Edits to a minibinder against Immunity protein 21 of a polymorphic toxin system

The target was Immunity protein 21 of a polymorphic toxin system, possibly a single domain of it: MAELVRKQHIDADVGYNTFGLQESDDADLPVPFPDDFDYDTFLSTHPGRLDITSGGHTHTAAVTVEVWDGPPPEQDPASWDEQAEADFESTSGQVAVWSMSLGRADDVITLADSGGTWQVRVSCAGRAEAAALSGGEGTGTGVERYLVQFWPAGS

The starting binder, which served as the first template, was: SYLERLIKMFPFIREKIKEYRKENSDDEGYVEVFLKIFIEGAEKFNIPYDENELEVYREMLERRLEKRKERKQ

This is the structural model for those sequences.
Amino acid sequence: MAELVRKQHIDADVGYNTFGLQESDDADLPVPFPDDFDYDTFLSTHPGRLDITSGGHTHTAAVTVEVWDGPPPEQDPASWDEQAEADFESTSGQVAVWSMSLGRADDVITLADSGGTWQVRVSCAGRAEAAALSGGEGTGTGVERYLVQFWPAGS
Amino acid sequence: SYLERLIKMFPFIREKIKEYRKENSDDEGYVEVFLKIFIEGAEKFNIPYDENELEVYREMLERRLEKRKERKQ
């Protein structure tokens, strides 16, 4: 049975319907939003980076990050608007949130003390509500919610 | 295309902020400087924006700066 190792709550500042998660040791990684970025895909992956498409144009989403020592329990699809899984490679074990508009946030997501290859599952709820608020009907902080679960690849 | 212009606009903005920060290490007036650079980038790359979007960016930036103050305490 897999166990939860770490849980963090962070904000993701979304701009132009997107935000990203990127390896903190990023001197050799592409700048976020490379030429092959695709708004039609909920979760896109690149070496050391994930790009996530939000339902809201410009707003702050609530993100819960979990690190597990093996595959976490499956999430009920009825609880989420979108879900996707991908591989994620981290050379340092530290990850930052990136906004298209604001760049790298100062918060640090810790996966491990050192590098590794991870499986990640991203689940999102509140997409329609965020879209409505981003259309000028008010501030939608925390209306769109994400659960991001990491576990070691090969578990 | 619109996406191609966006992909160019945000590196432009980030480089301008990086240049500003080389000479200005404190946060006094930073939010207004960012918003001016954002507008410059949006106009340069023909990307529409409105006052509501700018106000959301202001709120995001103010929260980030407040978090930085809390870490220094």

All structures and binding effects described here were computed, and none was measured in an experiment.

In the first step, F10A made computed binding go down sharply. The binder's F10, in helix 1, had lain against target Y16, M100 and S101. Alanine met target F33 instead, and the binder shifted, losing its hydrogen bonds to target M100 and S101. The phenyl ring probably filled a space that held the binder in register, which a methyl group could not do.

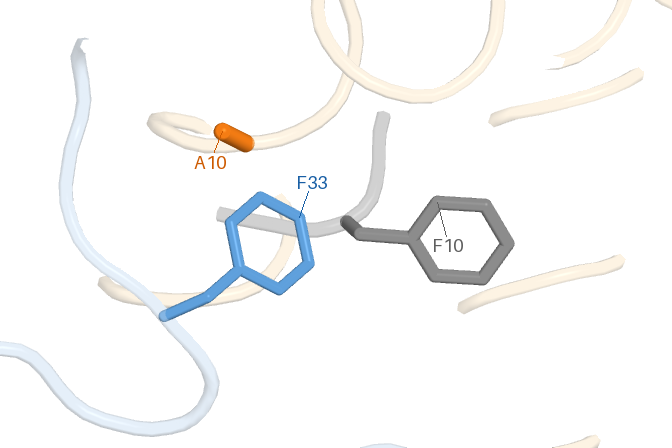
F10A beside target F33, with the old binder laid onto the new pose; close-ups show the old side chain in gray, the new one in orange and target residues in blue. Dashes in these pictures mark polar contacts in a single prediction; the discussion ignores those that don't recur across predictions.

The next edit, V56F, was predicted to be strongly deleterious. The valine, in binder helix 3, had rested on target T58, and the phenylalanine variant could not be placed reliably on the target. A bulky ring may not have fitted where the helix ran close to that strand.

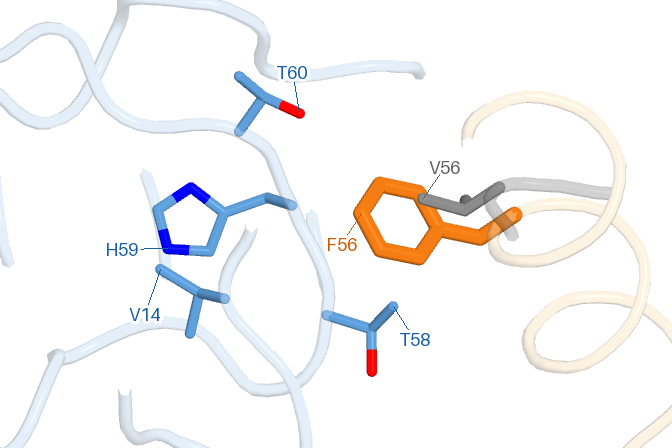
V56F laid onto the template's pose, with target V14, T58, H59 and T60.

With L6W, predicted affinity decreased. The leucine in helix 1 had touched target Y16, and tryptophan kept that contact while also reaching target F37, Y39 and M100. Binder R14 lost its hydrogen bond to the target M100 backbone. The wider contact brought no benefit, perhaps because the indole crowded its surroundings.

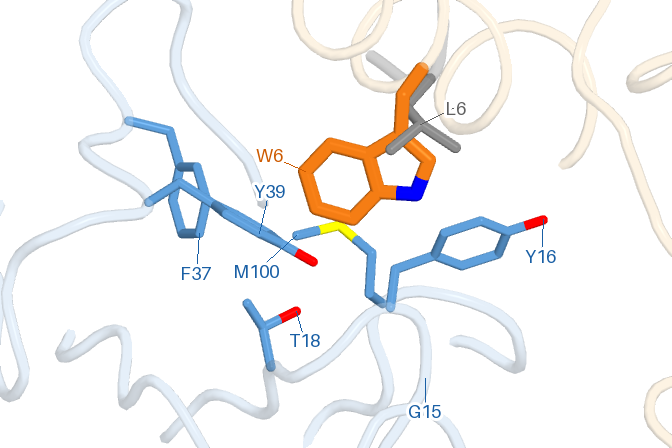
L6W among target Y16, F37, Y39 and M100.

R71N was predicted to be neutral, and the template was unchanged. The arginine, near the end of helix 3, had formed a salt bridge with target D106, whereas asparagine made no lasting contact. Binder K67 also lost its pairing with target D11, and R14 its bond to target M100. These peripheral links appeared dispensable, possibly because exposed charges are already well satisfied by water.

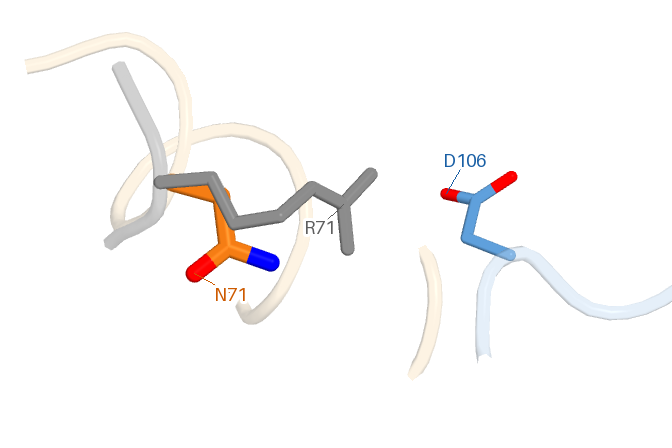
R71N near target D106.

L3V likewise left computed binding about level and was not adopted. Near the start of helix 1, leucine had contacted target F37 and Y39, and the shorter valine kept only Y39. The bond from binder R14 to target M100 disappeared again. Its loss in neutral variants suggested that it did not by itself account for the L6W result.

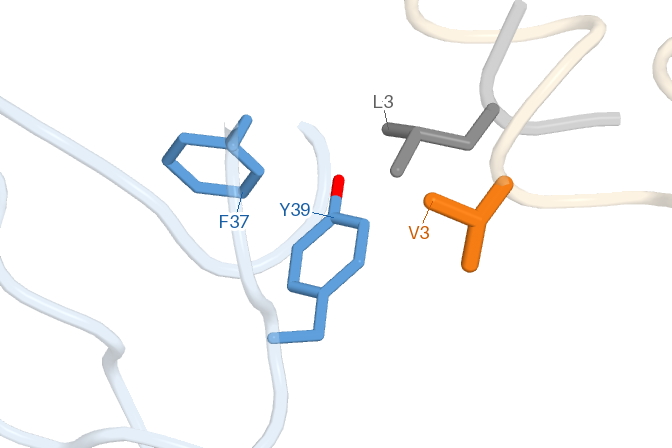
L3V beside target F37 and Y39.

The modelled interaction became far weaker with M60Y. Binder M60, in the middle of helix 3, had nestled among target D13, T58, H59 and L102. With tyrosine, no convincing binding arrangement emerged. A site that accepted a slender, flexible chain probably had too little room for a rigid ring.

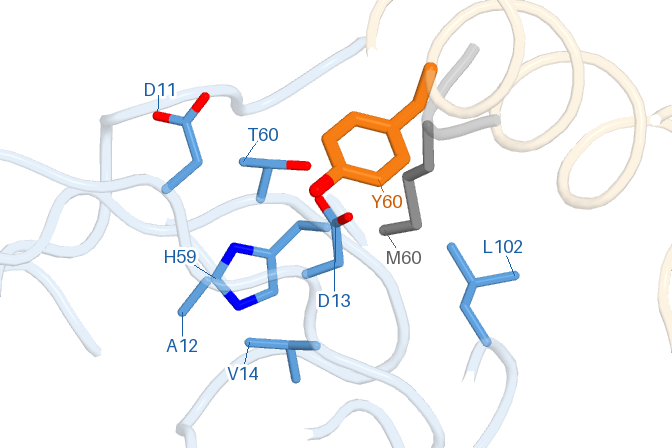
M60Y laid onto the template's pose, with target D13, H59, T60 and L102.

F10T was predicted to impair binding severely. The phenylalanine's contacts with target Y16, M100 and S101 gave way to a complex with no well-defined geometry. Threonine is small, partly polar and poorly suited to helices. Together with the alanine result, this suggested that binder position 10 needed a large hydrophobic side chain.

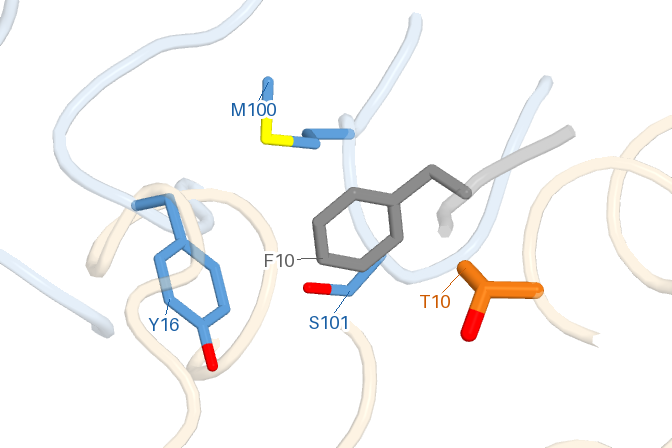
F10T laid onto the template's pose, with target Y16, M100 and S101.

Predicted affinity decreased steeply with R63Y. This helix 3 arginine had made a salt bridge with target D13 and a hydrogen bond to target T60, and the variant's position on the target was uncertain. Tyrosine removed a positive charge next to an acidic strand and added a stiff ring, and either could have been responsible.

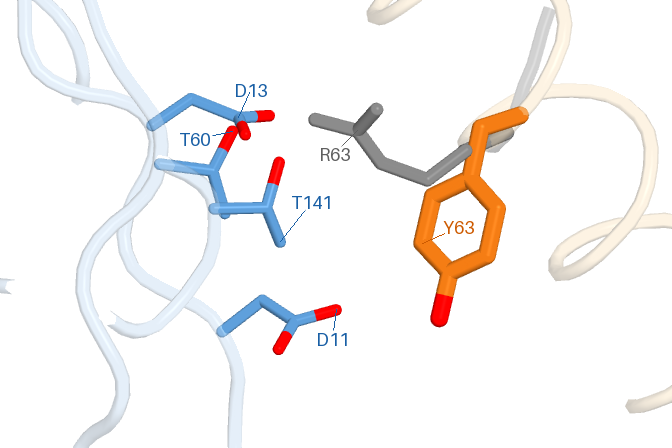
R63Y laid onto the template's pose, with target D11, D13 and T60.

Y2N made no appreciable difference to computed binding, so the template stayed. The tyrosine at the tip of helix 1 had only grazed target Y16, and asparagine formed no persistent contact. There was apparently little to lose at this position.

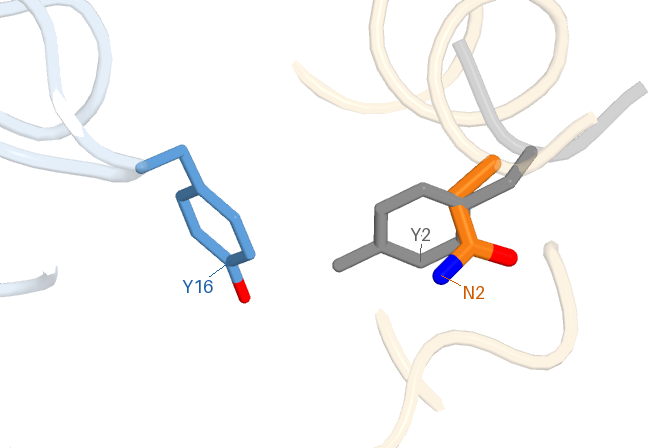
Y2N near target Y16.

M60R made the modelled interaction weaker. Arginine kept the methionine's contacts with target D13 and L102 but not those with T58 and H59, and it added a salt bridge to D13 and a hydrogen bond to target T60. Binder R63 lost those same interactions, and binder Y57 came off target T58. The new arginine therefore seemed to take over its neighbor's partners, which would explain why attractive new bonds yielded no net gain.

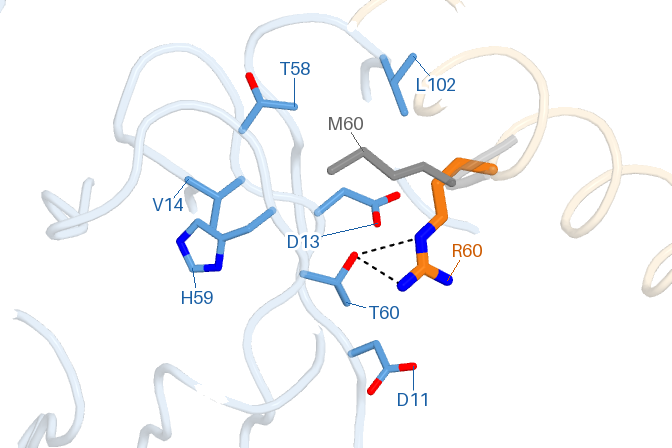
M60R among target D13, T58, H59, T60 and L102.

F38Q was predicted to be highly deleterious. From helix 2, binder F38 had pressed against target Y16, and the glutamine variant found no dependable placement. A polar amide was probably a poor substitute for the ring, both against the tyrosine and in packing the binder's own helices.

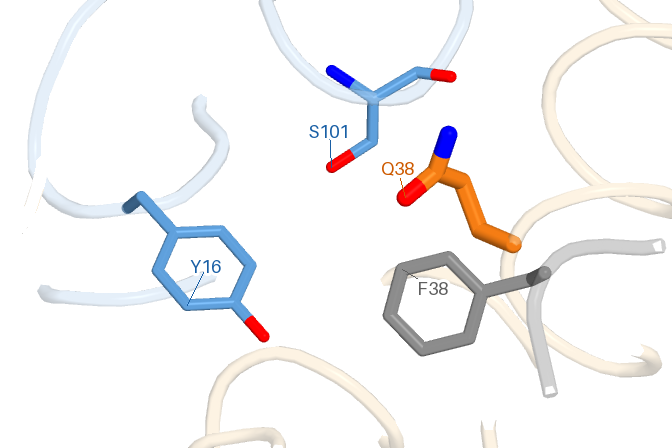
F38Q laid onto the template's pose, with target Y16 and S101.

Computed binding went up with M60Q. Like methionine, glutamine lay against target D13 and L102, but it also hydrogen-bonded to the target H59 backbone and to target T60. Nearby, binder E53 gained contact with target T58, and binder V56 with target H59 and T139. Glutamine is close to methionine in size, and its neutral amide probably satisfied these polar groups without the bulk of tyrosine or the competing charge of arginine. The M60Q design became the template.

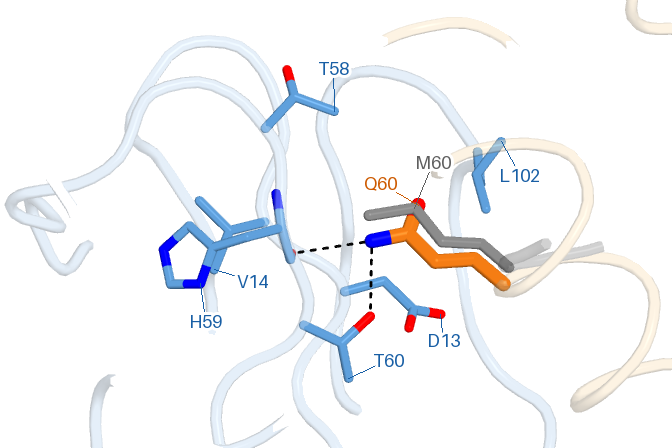
M60Q among target D13, T58, H59, T60 and L102.

On that template, F34H was predicted to improve binding. The helix 2 phenylalanine had contacted target S101 and L102, whereas histidine only brushed L102. In binder helix 1, L3 gained contact with target Y39, M9 with Y16 and F10 with F33, although F10 left S101. The hydrogen bonds from binder R14 to target M100 and from binder E53 to target Y16 were lost. The smaller ring may have let helix 1 settle differently, but the contacts did not clearly explain the gain. The template now carried M60Q+F34H.

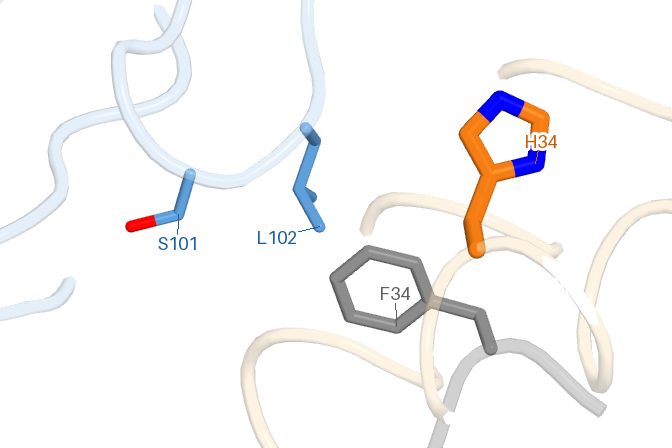
F34H beside target S101 and L102.

I47G brought a large decrease in predicted affinity. In the loop between helices 2 and 3, isoleucine had leaned on target Y16, which glycine scarcely reached. The binder moved, and although helix 3 picked up contacts, helix 1 lost its hold on target Y39 and F33. Removing the side chain probably both uncovered Y16 and loosened the loop.

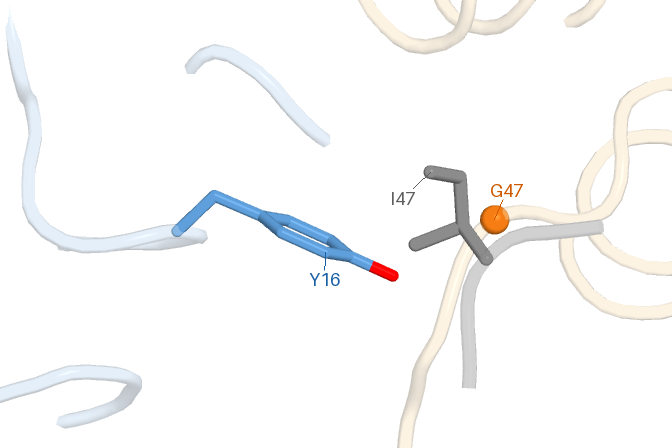
I47G beside target Y16.

M9K was predicted to impair binding greatly. In helix 1, methionine's nonpolar contact with target Y16 was replaced by a hydrogen bond from lysine. Binder L3 also parted from target Y39, and binder I13 from target S101. The hydrogen bond apparently could not repay the lost packing and the cost of bringing a charge into hydrophobic surroundings.

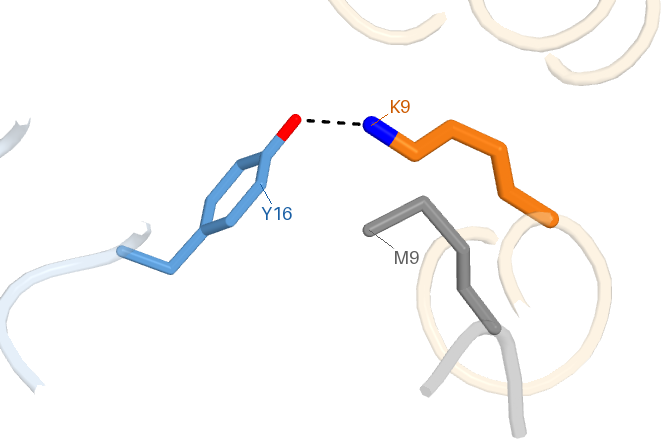
M9K beside target Y16.

With F38G, the modelled interaction became much weaker. In this template binder F38 touched both target Y16 and S101, while glycine held neither. The binder slid into another position, with its Y30 on target Y16 in place of L6 and M9. Glycine may also have destabilized helix 2, but the similar outcome with glutamine pointed to the missing hydrophobic ring as the common cause.

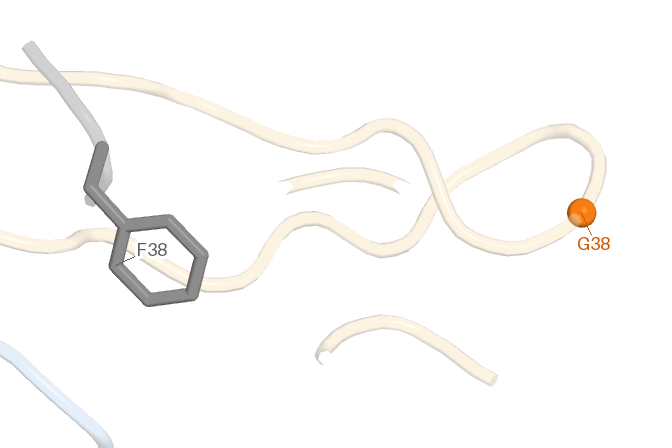
F38G, with the old binder laid onto the new pose and no target residue close enough to be drawn.

E53P made computed binding go down. Early in helix 3, glutamate had only skimmed target H57 and T58, and proline remained in marginal contact with T58. Farther away, target F33 exchanged binder P11 and R14 for I7. The local contacts offered little explanation, though proline's rigid backbone may have altered how the helix began.

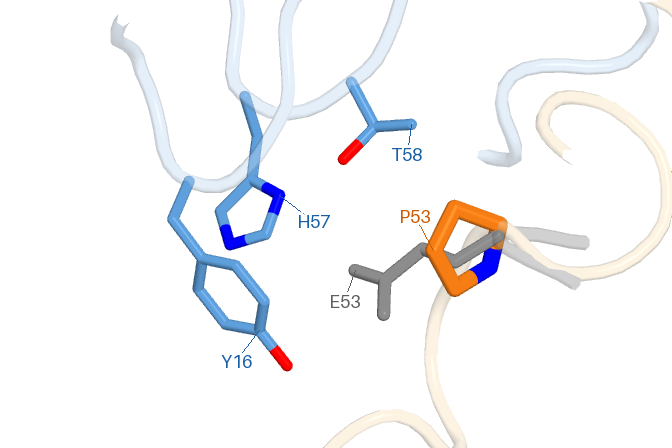
E53P near target Y16, H57 and T58.

E55I was predicted to be neutral and was not carried forward. Neither glutamate nor isoleucine at this helix 3 position engaged the target consistently, which probably explained why swapping a charge for a hydrophobic group mattered so little.

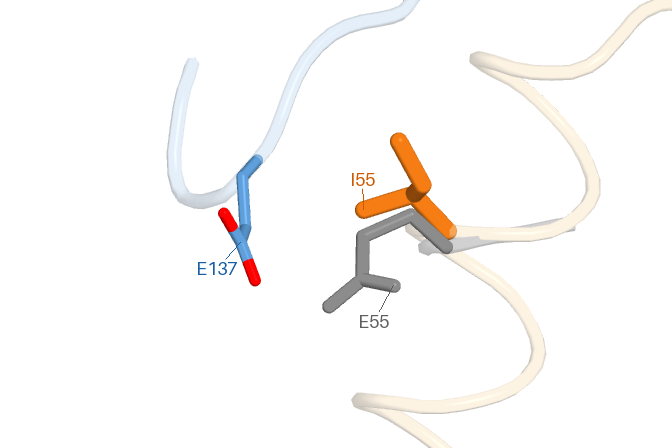
E55I near target E137.

Predicted affinity was also essentially unchanged by E55D, and the template was retained. Aspartate, like glutamate, stayed clear of the target. Binder I7 replaced R14 against target F33, a swap also seen with E53P and so unlikely to have been the main cause of that earlier decline.

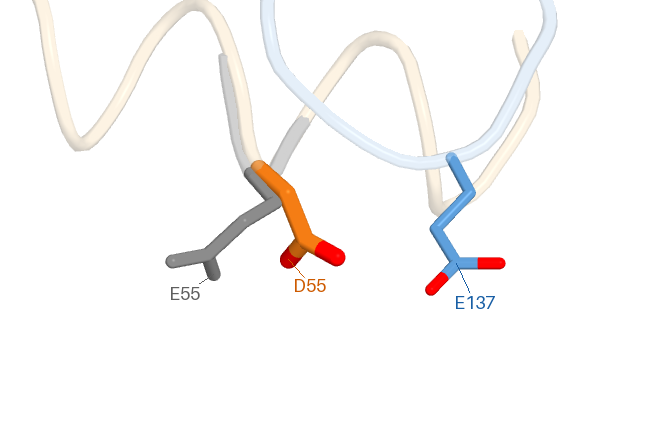
E55D near target E137.

The best design overall was M60Q+F34H, with much stronger predicted binding than the starting binder and a confidently modelled interface. Its sequence was: SYLERLIKMFPFIREKIKEYRKENSDDEGYVEVHLKIFIEGAEKFNIPYDENELEVYREQLERRLEKRKERKQ

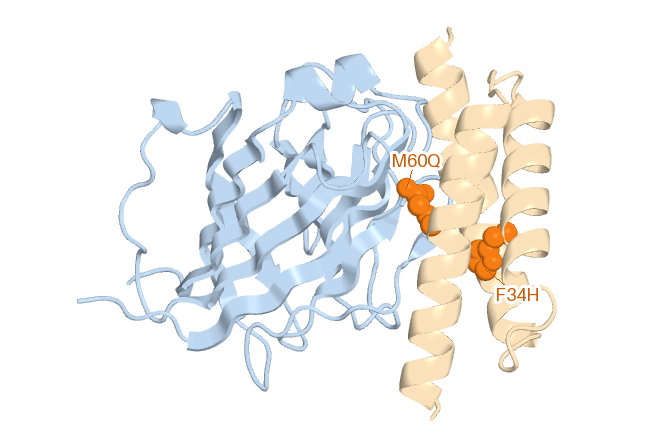
The whole final complex, with the target in pale blue, the binder in pale orange and the side chains that differ from the start as orange spheres.

Taken together, the predictions favored a hydrophobic enclosure for target Y16, built from binder L6, M9, F10, F38 and I47. Positions 10 and 38 did best with their aromatic rings, and positions 9 and 47 with their aliphatic chains. The small or polar replacements tried at these positions were all strongly disfavored, even the one that hydrogen-bonded to Y16. Extra bulk did not help either, as leucine was preferred to tryptophan at position 6. Beside target S101 and L102, histidine was preferred to phenylalanine at binder position 34.

Along helix 3, the predictions favored a compact side chain at position 56, against target T58, and a slim, neutral hydrogen-bonding one at position 60, where glutamine reached the target H59 backbone and T60. Aromatic replacements at 56, 60 and 63 were the clearest things to avoid here, followed by arginine at 60 and proline at 53. Arginine was preferred at 63, although it was tested before M60Q and was not among the final design's main contacts.

In the final model, binder Y57 and L61 covered target L102, while binder R64, K67, R68 and R71 paired with the target's acidic D11, D13, D106 and D107. Of these binder residues only R71 was edited, and it proved replaceable, so the value of the others was inferred from structure alone. Binder positions 2, 3, 55 and 71 tolerated the edits tried and looked like the safest places for variation.